Target, a bacterial integron gene cassette protein: MLRKGPYLKKEWCIQVLENALRSEPQEGNRYRFWGPIVELEGRILRVITLEDKVTIHNAFPDRGFKP

Starting nanobody, numbered sequentially along its chain: DVQLVESGGGLVQAGGSLRVSCAASGRTLSLFIIGWFRQAPGKEREFVAAISWSSGSTYYADSVKGRFTISRDSAKNTVYLQMNSLKPEDTAVYYCAADVLIGGSVSRNPDDWLYWGQGTQVTVSS

Here is the predicted structure of the unmutated complex.
């Protein structure tokens, strides 16, 4: 389930999955994607999907992201 | 945004069949689950059926299992709901909706779904 926060929205996860700056596999047969969110002044969101690359597992801001 | 346009609603006699269509556009459809909700007068909007665009996996409300079939046509970016053995209690406005999969389950709460069509009226006469 996507975590609720004052600044997280499903729309932002969709933006990241459509236009990721980087993506890579991670443990547990999952994938992680990074992309900027304009509404958050360019802040990077990390989106994690299941192995299908479309089912959202988790998402959160990632201040440490380097392209 | 996903644009959703329903068509195919109408009047049909009980026991009859009807197919409604939902044309979808505007975003990468493979990220979405597309489904149908319905709302009868004086009732809350209720889940009917859904299909994952990418996998083709289908989901049905218990009240329609065995009678309704959801499908998709990737070439036409269209989702269909084939409704057989219609009953007067199936009378409702049928809405196409789109959402994303979270955690491997489909939400049946209409408030969780992101994009909505305008609806098409289905009326089943006795």
């Amino acid at each position: 389930m996507l975590r609720k926060g004052p600044y997280l929205k499903k729309e932002w996860c969709i933006q990241v999955l459509e236009n990721a700056l980087r993506s890579e596999p991670q443990e547990g047969n999952r994938y992680r994607f990074w992309g900027p969110i304009v509404e958050l002044e360019g802040r990077i969101l990390r989106v994690i999907t299941l192995e299908d690359k479309v089912t959202i597992h988790n998402a959160f801001p990632d201040r440490g992201f380097k392209p | 945004d996903v644009q959703l346009v329903e068509s195919g609603g109408g009047l049909v006699q009980a026991g009859g069949s009807l197919r409604v269509s939902c044309a979808a556009s505007g975003r990468t459809l493979s990220l979405f689950i597309i489904g149908w909700f319905r709302q009868a007068p004086g009732k809350e909007r209720e889940f009917v059926a859904a299909i994952s665009w990418s996998s083709g996996s289908t989901y049905y409300a218990d009240s329609v299992k065995g009678r309704f079939t959801i499908s998709r046509d990737s070439a036409k970016n269209t989702v269909y709901l084939q409704m057989n053995s219609l009953k007067p209690e199936d009378t409702a406005v049928y809405y196409c909706a789109a959402d994303v999969l979270i955690g491997g389950s489909v939400s049946r709460n209409p408030d969780d779904w992101l994009y909505w069509g305008q609806g098409t009226q289905v009326t089943v006469s006795s």

The target's site combined a helical face (K10, E11, I14, L17, E18), loop residues including K4, L8, L50 and D52 through I56, and the strand residue H57. The binder's CDR1 lay against the helical face, while its CDR3 met target K10 and formed backbone hydrogen bonds with target I56. All structures and binding effects here were computed, and none was measured.

## Design 1: S105R

S105R, in CDR3, was predicted to be harmless. Neither serine nor arginine kept a steady contact with the target, so the added charge had no evident partner. The starting design was retained.

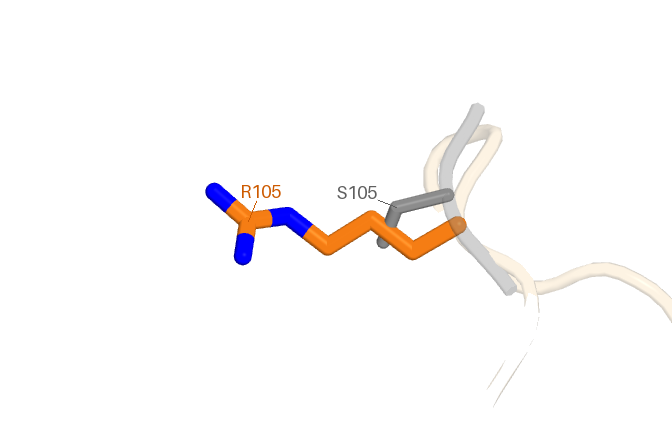
S105R, with no target residue near enough to draw; close-ups show old side chains in gray, new ones in orange and target residues in blue. Here and below, any dashes link polar atoms that lie close in one sampled model; the text goes by what most predictions agree on, which may be fewer bonds.

## Design 2: R27F + G103D

The predicted effect of R27F + G103D was positive. In CDR1, F27 gave up arginine's salt bridges to target E11 and E18 and its packing on I14. In CDR3, D103 kept the backbone bond to target I56 and added a hydrogen bond to H57. That bond may have helped, though the substitutions were not tested separately. This became the best design so far.

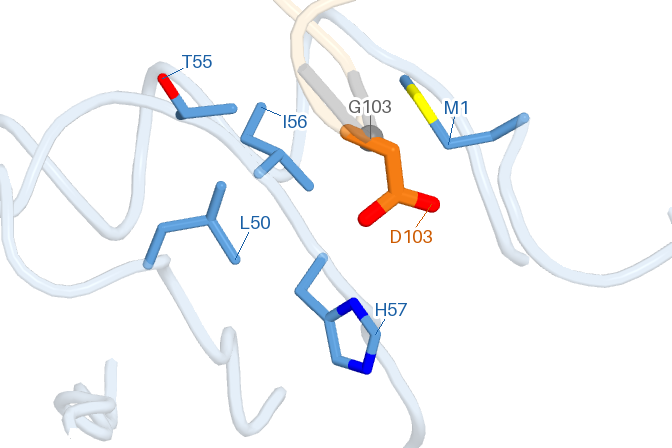
G103D with target L50, T55, I56 and H57.

## Design 3: S54I + Y115V

S54I + Y115V was predicted to destabilize the complex. Isoleucine in CDR2 packed on target V54, which serine had only grazed, while valine in CDR3 lost tyrosine's light contact with target E11 and I14. Either could have been responsible, and neither was kept.

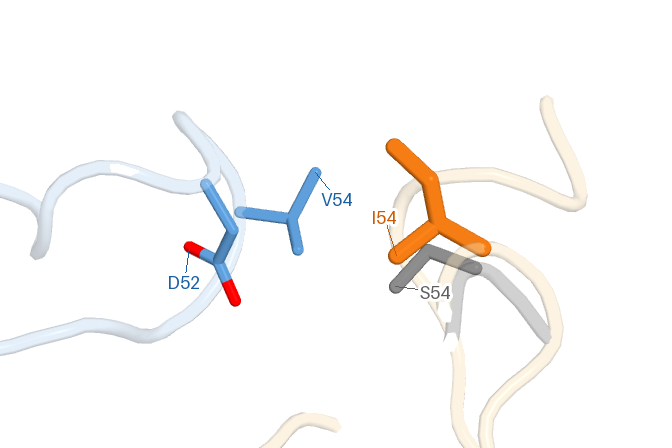
S54I with target D52 and V54.

## Design 4: L114M

L114M, in CDR3, had an essentially neutral predicted effect. Methionine preserved leucine's packing on target K10 and also reached E11 and I14, but binder I102 lost its hold on K10. The gain and loss may have cancelled, and leucine stayed.

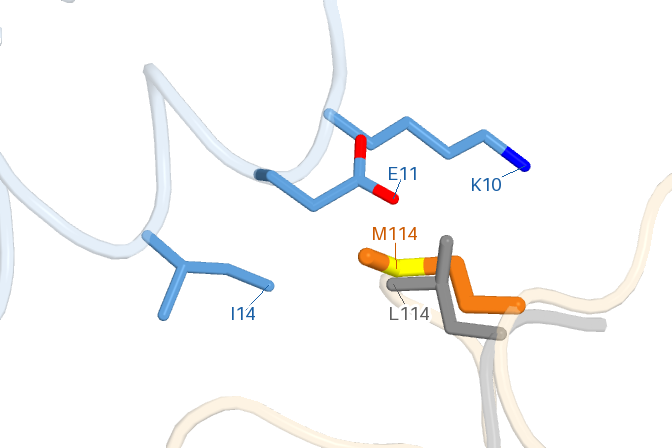
L114M with target K10, E11 and I14.

## Design 5: S30V

S30V was predicted to be harmless. This CDR1 position went from brushing target V54 to packing on it, while binder I102 lost contact with target L2. The extra nonpolar contact brought no net benefit, so serine remained.

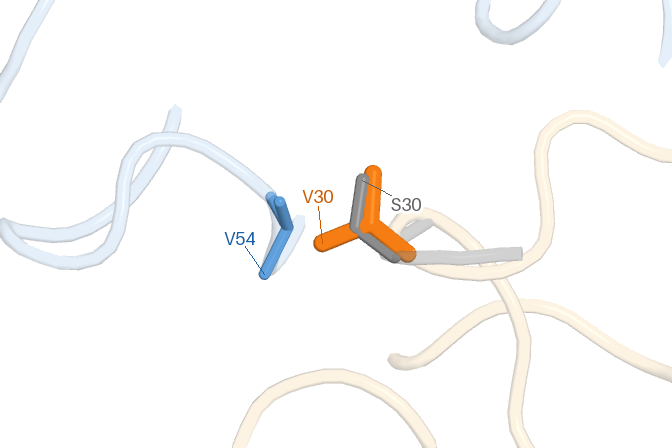
S30V with target V54.

## Design 6: L114T

For L114T, the predicted effect was strongly negative, and it was discarded. Threonine packed on target E11 instead of K10, and contacts shifted elsewhere in CDR3. Lysine's long hydrocarbon stem offers a packing surface, which leucine and methionine could cover but the shorter, more polar threonine apparently could not.

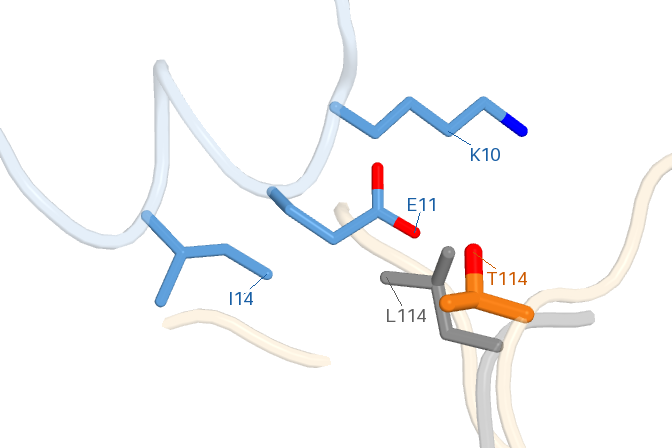
L114T with target K10, E11 and I14.

## Design 7: S30A

S30A left predicted binding about the same and was not adopted. Alanine, like serine, only skimmed target V54, suggesting that the hydroxyl contributed little.

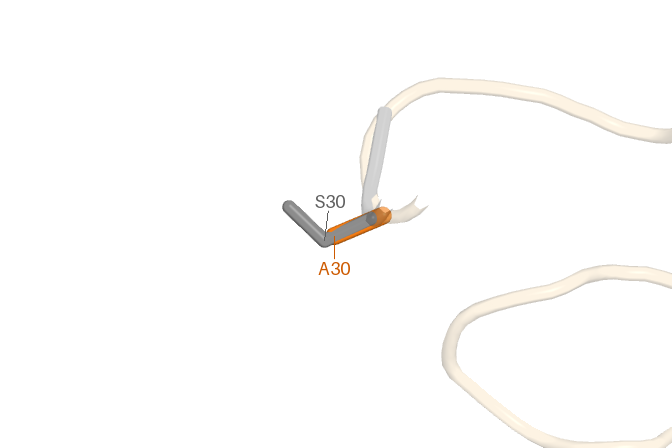
S30A, with no target residue near enough to draw.

## Design 8: S54G + L101P

S54G + L101P was predicted to be harmful, and the pair was dropped. Glycine lost a faint contact with target V54. In CDR3, proline lost leucine's packing on target T55 and its backbone hydrogen bond with I56. Proline has no amide hydrogen to donate, making it the likelier cause, though this was not isolated.

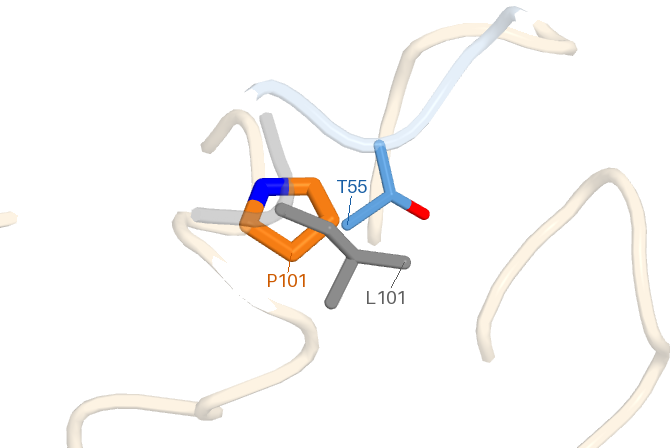
L101P with target T55.

## Design 9: D103F + D112N

The predicted effect of D103F + D112N was negative. Both CDR3 positions kept their backbone bonds, to target I56 and K10 respectively. Phenylalanine traded the hydrogen bond to target H57 for packing on L50 and H57. Losing that bond, or removing negative charge near a lysine-bearing surface, may have outweighed the packing. Both aspartates stayed.

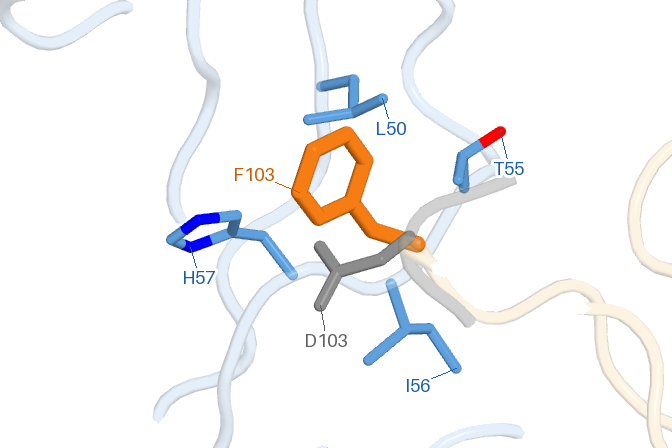
D103F with target L50, T55, I56 and H57.

## Design 10: S52R

S52R was predicted to stabilize the complex. This CDR2 serine had made no steady contact, whereas arginine formed a salt bridge with target D52 and a hydrogen bond to T55. Its reach and charge appeared to suit this loop, even though binder L101 stopped packing on T55. This became the best design so far.

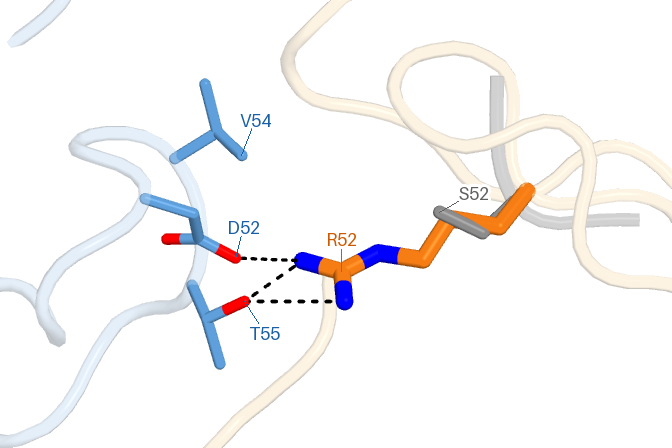
S52R with target D52, V54 and T55.

## Design 11: S54D + L114K

S54D + L114K was predicted to be very harmful, although the complex could not be modelled with confidence. Lysine replaced the leucine on target K10, and aspartate replaced a serine near target D52 and V54. Like charges might have repelled at either spot, but no reliable contacts were available to check. Neither was kept.

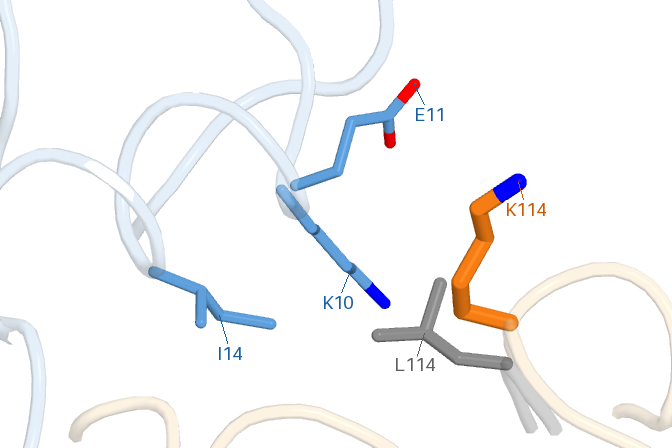
L114K with target K10, E11 and I14.

## Design 12: S105R + Y115R

S105R + Y115R was predicted to be helpful. R105 again found no steady partner, while R115 replaced tyrosine's glancing contacts with a salt bridge to target E11. Since S105R alone had been neutral earlier, the gain probably came from R115. Both were carried forward in the new best design so far, in which binder D103 also formed a salt bridge with target K4.

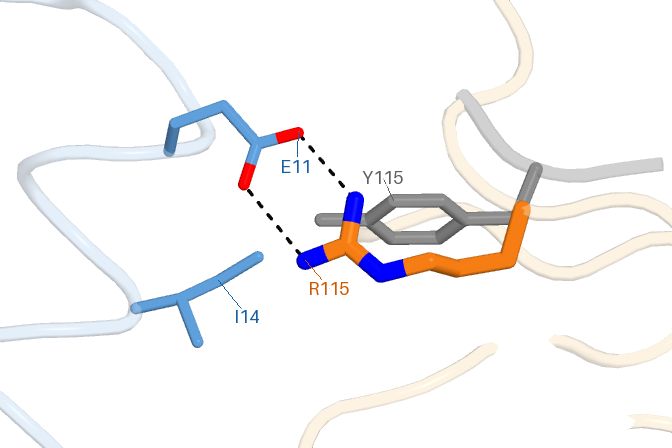
Y115R with target E11 and I14.

## Design 13: D103M

D103M was predicted to destabilize the complex greatly and was rejected. Methionine kept the backbone bond to target I56 and the packing on H57, but lost the K4 salt bridge and the H57 hydrogen bond. Binder I102 also left target L8. Packing alone seemed a poor replacement for the carboxylate.

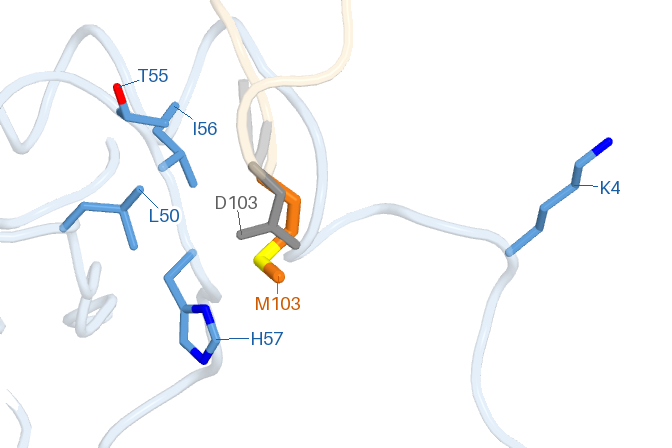
D103M with target K4, I56 and H57.

## Design 14: D103G + R115Y

D103G + R115Y, which restored two starting residues, had a strongly negative predicted effect. Glycine retained only the backbone bond to target I56, and tyrosine gave up the salt bridge to target E11. Both losses plausibly mattered, and the charged residues stayed.

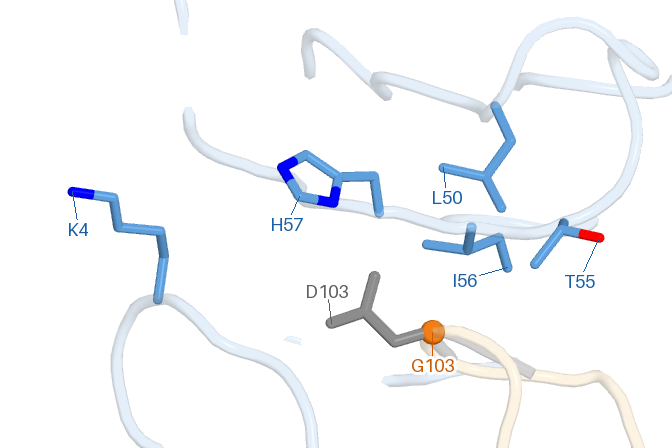
D103G with target K4, I56 and H57.

## Design 15: S30T + L114S

S30T + L114S was predicted to be very harmful and was set aside. Threonine touched target V54 as lightly as serine had, while S114 lost the packing on target K10 and only grazed E11. Given the earlier tolerance at binder position 30 and the result of L114T, L114S was the likelier cause.

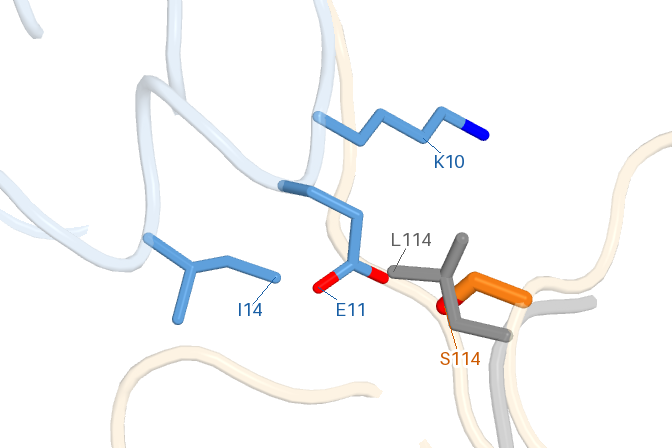
L114S with target K10, E11 and I14.

## Design 16: F32M

The predicted effect of F32M, in CDR1, was strongly negative. Phenylalanine had packed on target I14, but methionine made no steady contact, and binder I102 lost target L8. A broad, rigid ring apparently fitted here better than a flexible chain, so F32 was kept.

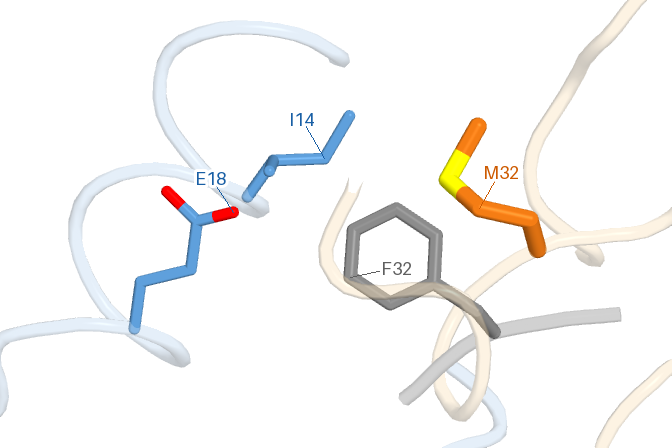
F32M with target I14 and E18.

## Design 17: L31G + R52S

L31G + R52S was predicted to destabilize the complex severely, though the modelled arrangement was unreliable. The substitutions removed the CDR1 leucine that had packed on target L17 and V54 and the arginine that had bonded to target D52 and T55. Their separate costs were unknown, and both were discarded.

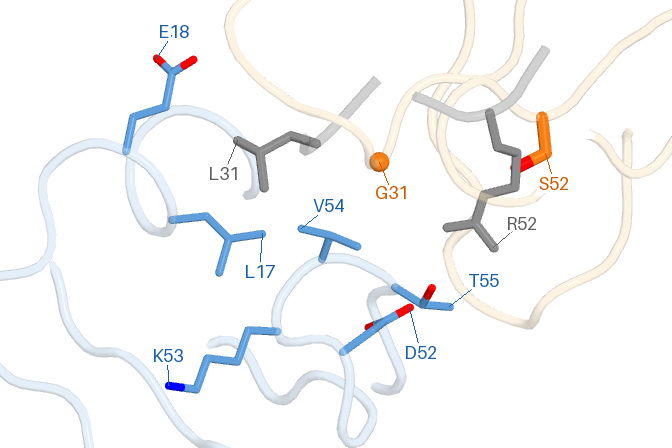
L31G + R52S with target L17, D52, V54 and T55.

## Design 18: D103E + L114M

For D103E + L114M, the predicted effect was strongly negative. Glutamate kept the hydrogen bonds to target I56 and H57 and packed on L50, but lacked the K4 salt bridge. Methionine again spread over target K10, E11 and I14, while binder I102 lost its packing on L8, K10 and I56. L114M had been harmless earlier, so the longer acid may have fitted poorly, alone or in combination. Neither was adopted.

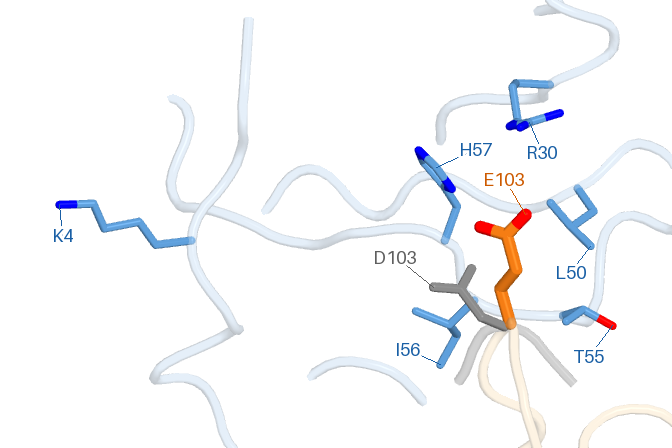
D103E with target K4, L50, I56 and H57.

## Design 19: F32L + D103F

F32L + D103F was predicted to be very harmful, with no trustworthy model of the complex. It removed the ring that had packed on target I14 and the carboxylate that had engaged target K4 and H57. Either loss could have contributed, and the pair was rejected.

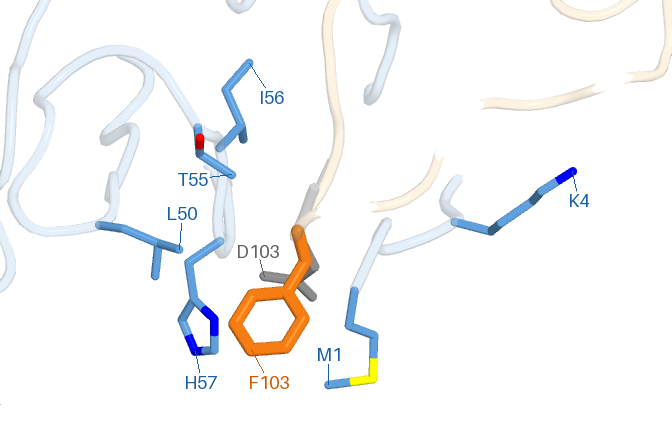
D103F with target K4, L50, I56 and H57.

## The final design

The best overall was design 12, carrying R27F + S52R + G103D + S105R + Y115R. It was predicted to bind far better than the start, with a confidently modelled interface.

Final sequence: DVQLVESGGGLVQAGGSLRVSCAASGFTLSLFIIGWFRQAPGKEREFVAAIRWSSGSTYYADSVKGRFTISRDSAKNTVYLQMNSLKPEDTAVYYCAADVLIDGRVSRNPDDWLRWGQGTQVTVSS

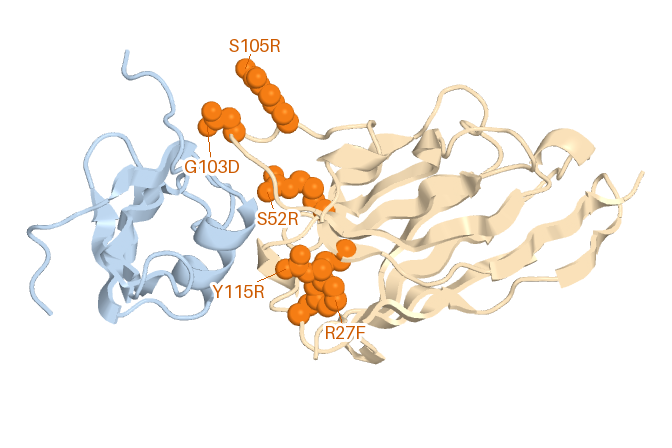
The final complex, with the target in pale blue, the binder in pale orange and the substituted side chains as orange spheres.

The predictions favored matching this target's charges with binder R52 at target D52, R115 at E11, and D103 at K4 and H57. They also favored nonpolar cover, with an aromatic ring at binder position 32 on target I14, and leucine or methionine at 114 on the stem of K10. Binder L31, V100 and I102 supplied further packing, D99 paired with target K10, and the backbones of L101 and D103 bonded to target I56.

The predictions argued against short polar residues at binder position 114, replacing D103 or F32, and probably proline at 101. Positions 30 and 105 tolerated the changes tried singly, but neither extra packing at the first nor an unpartnered charge at the second improved predicted binding.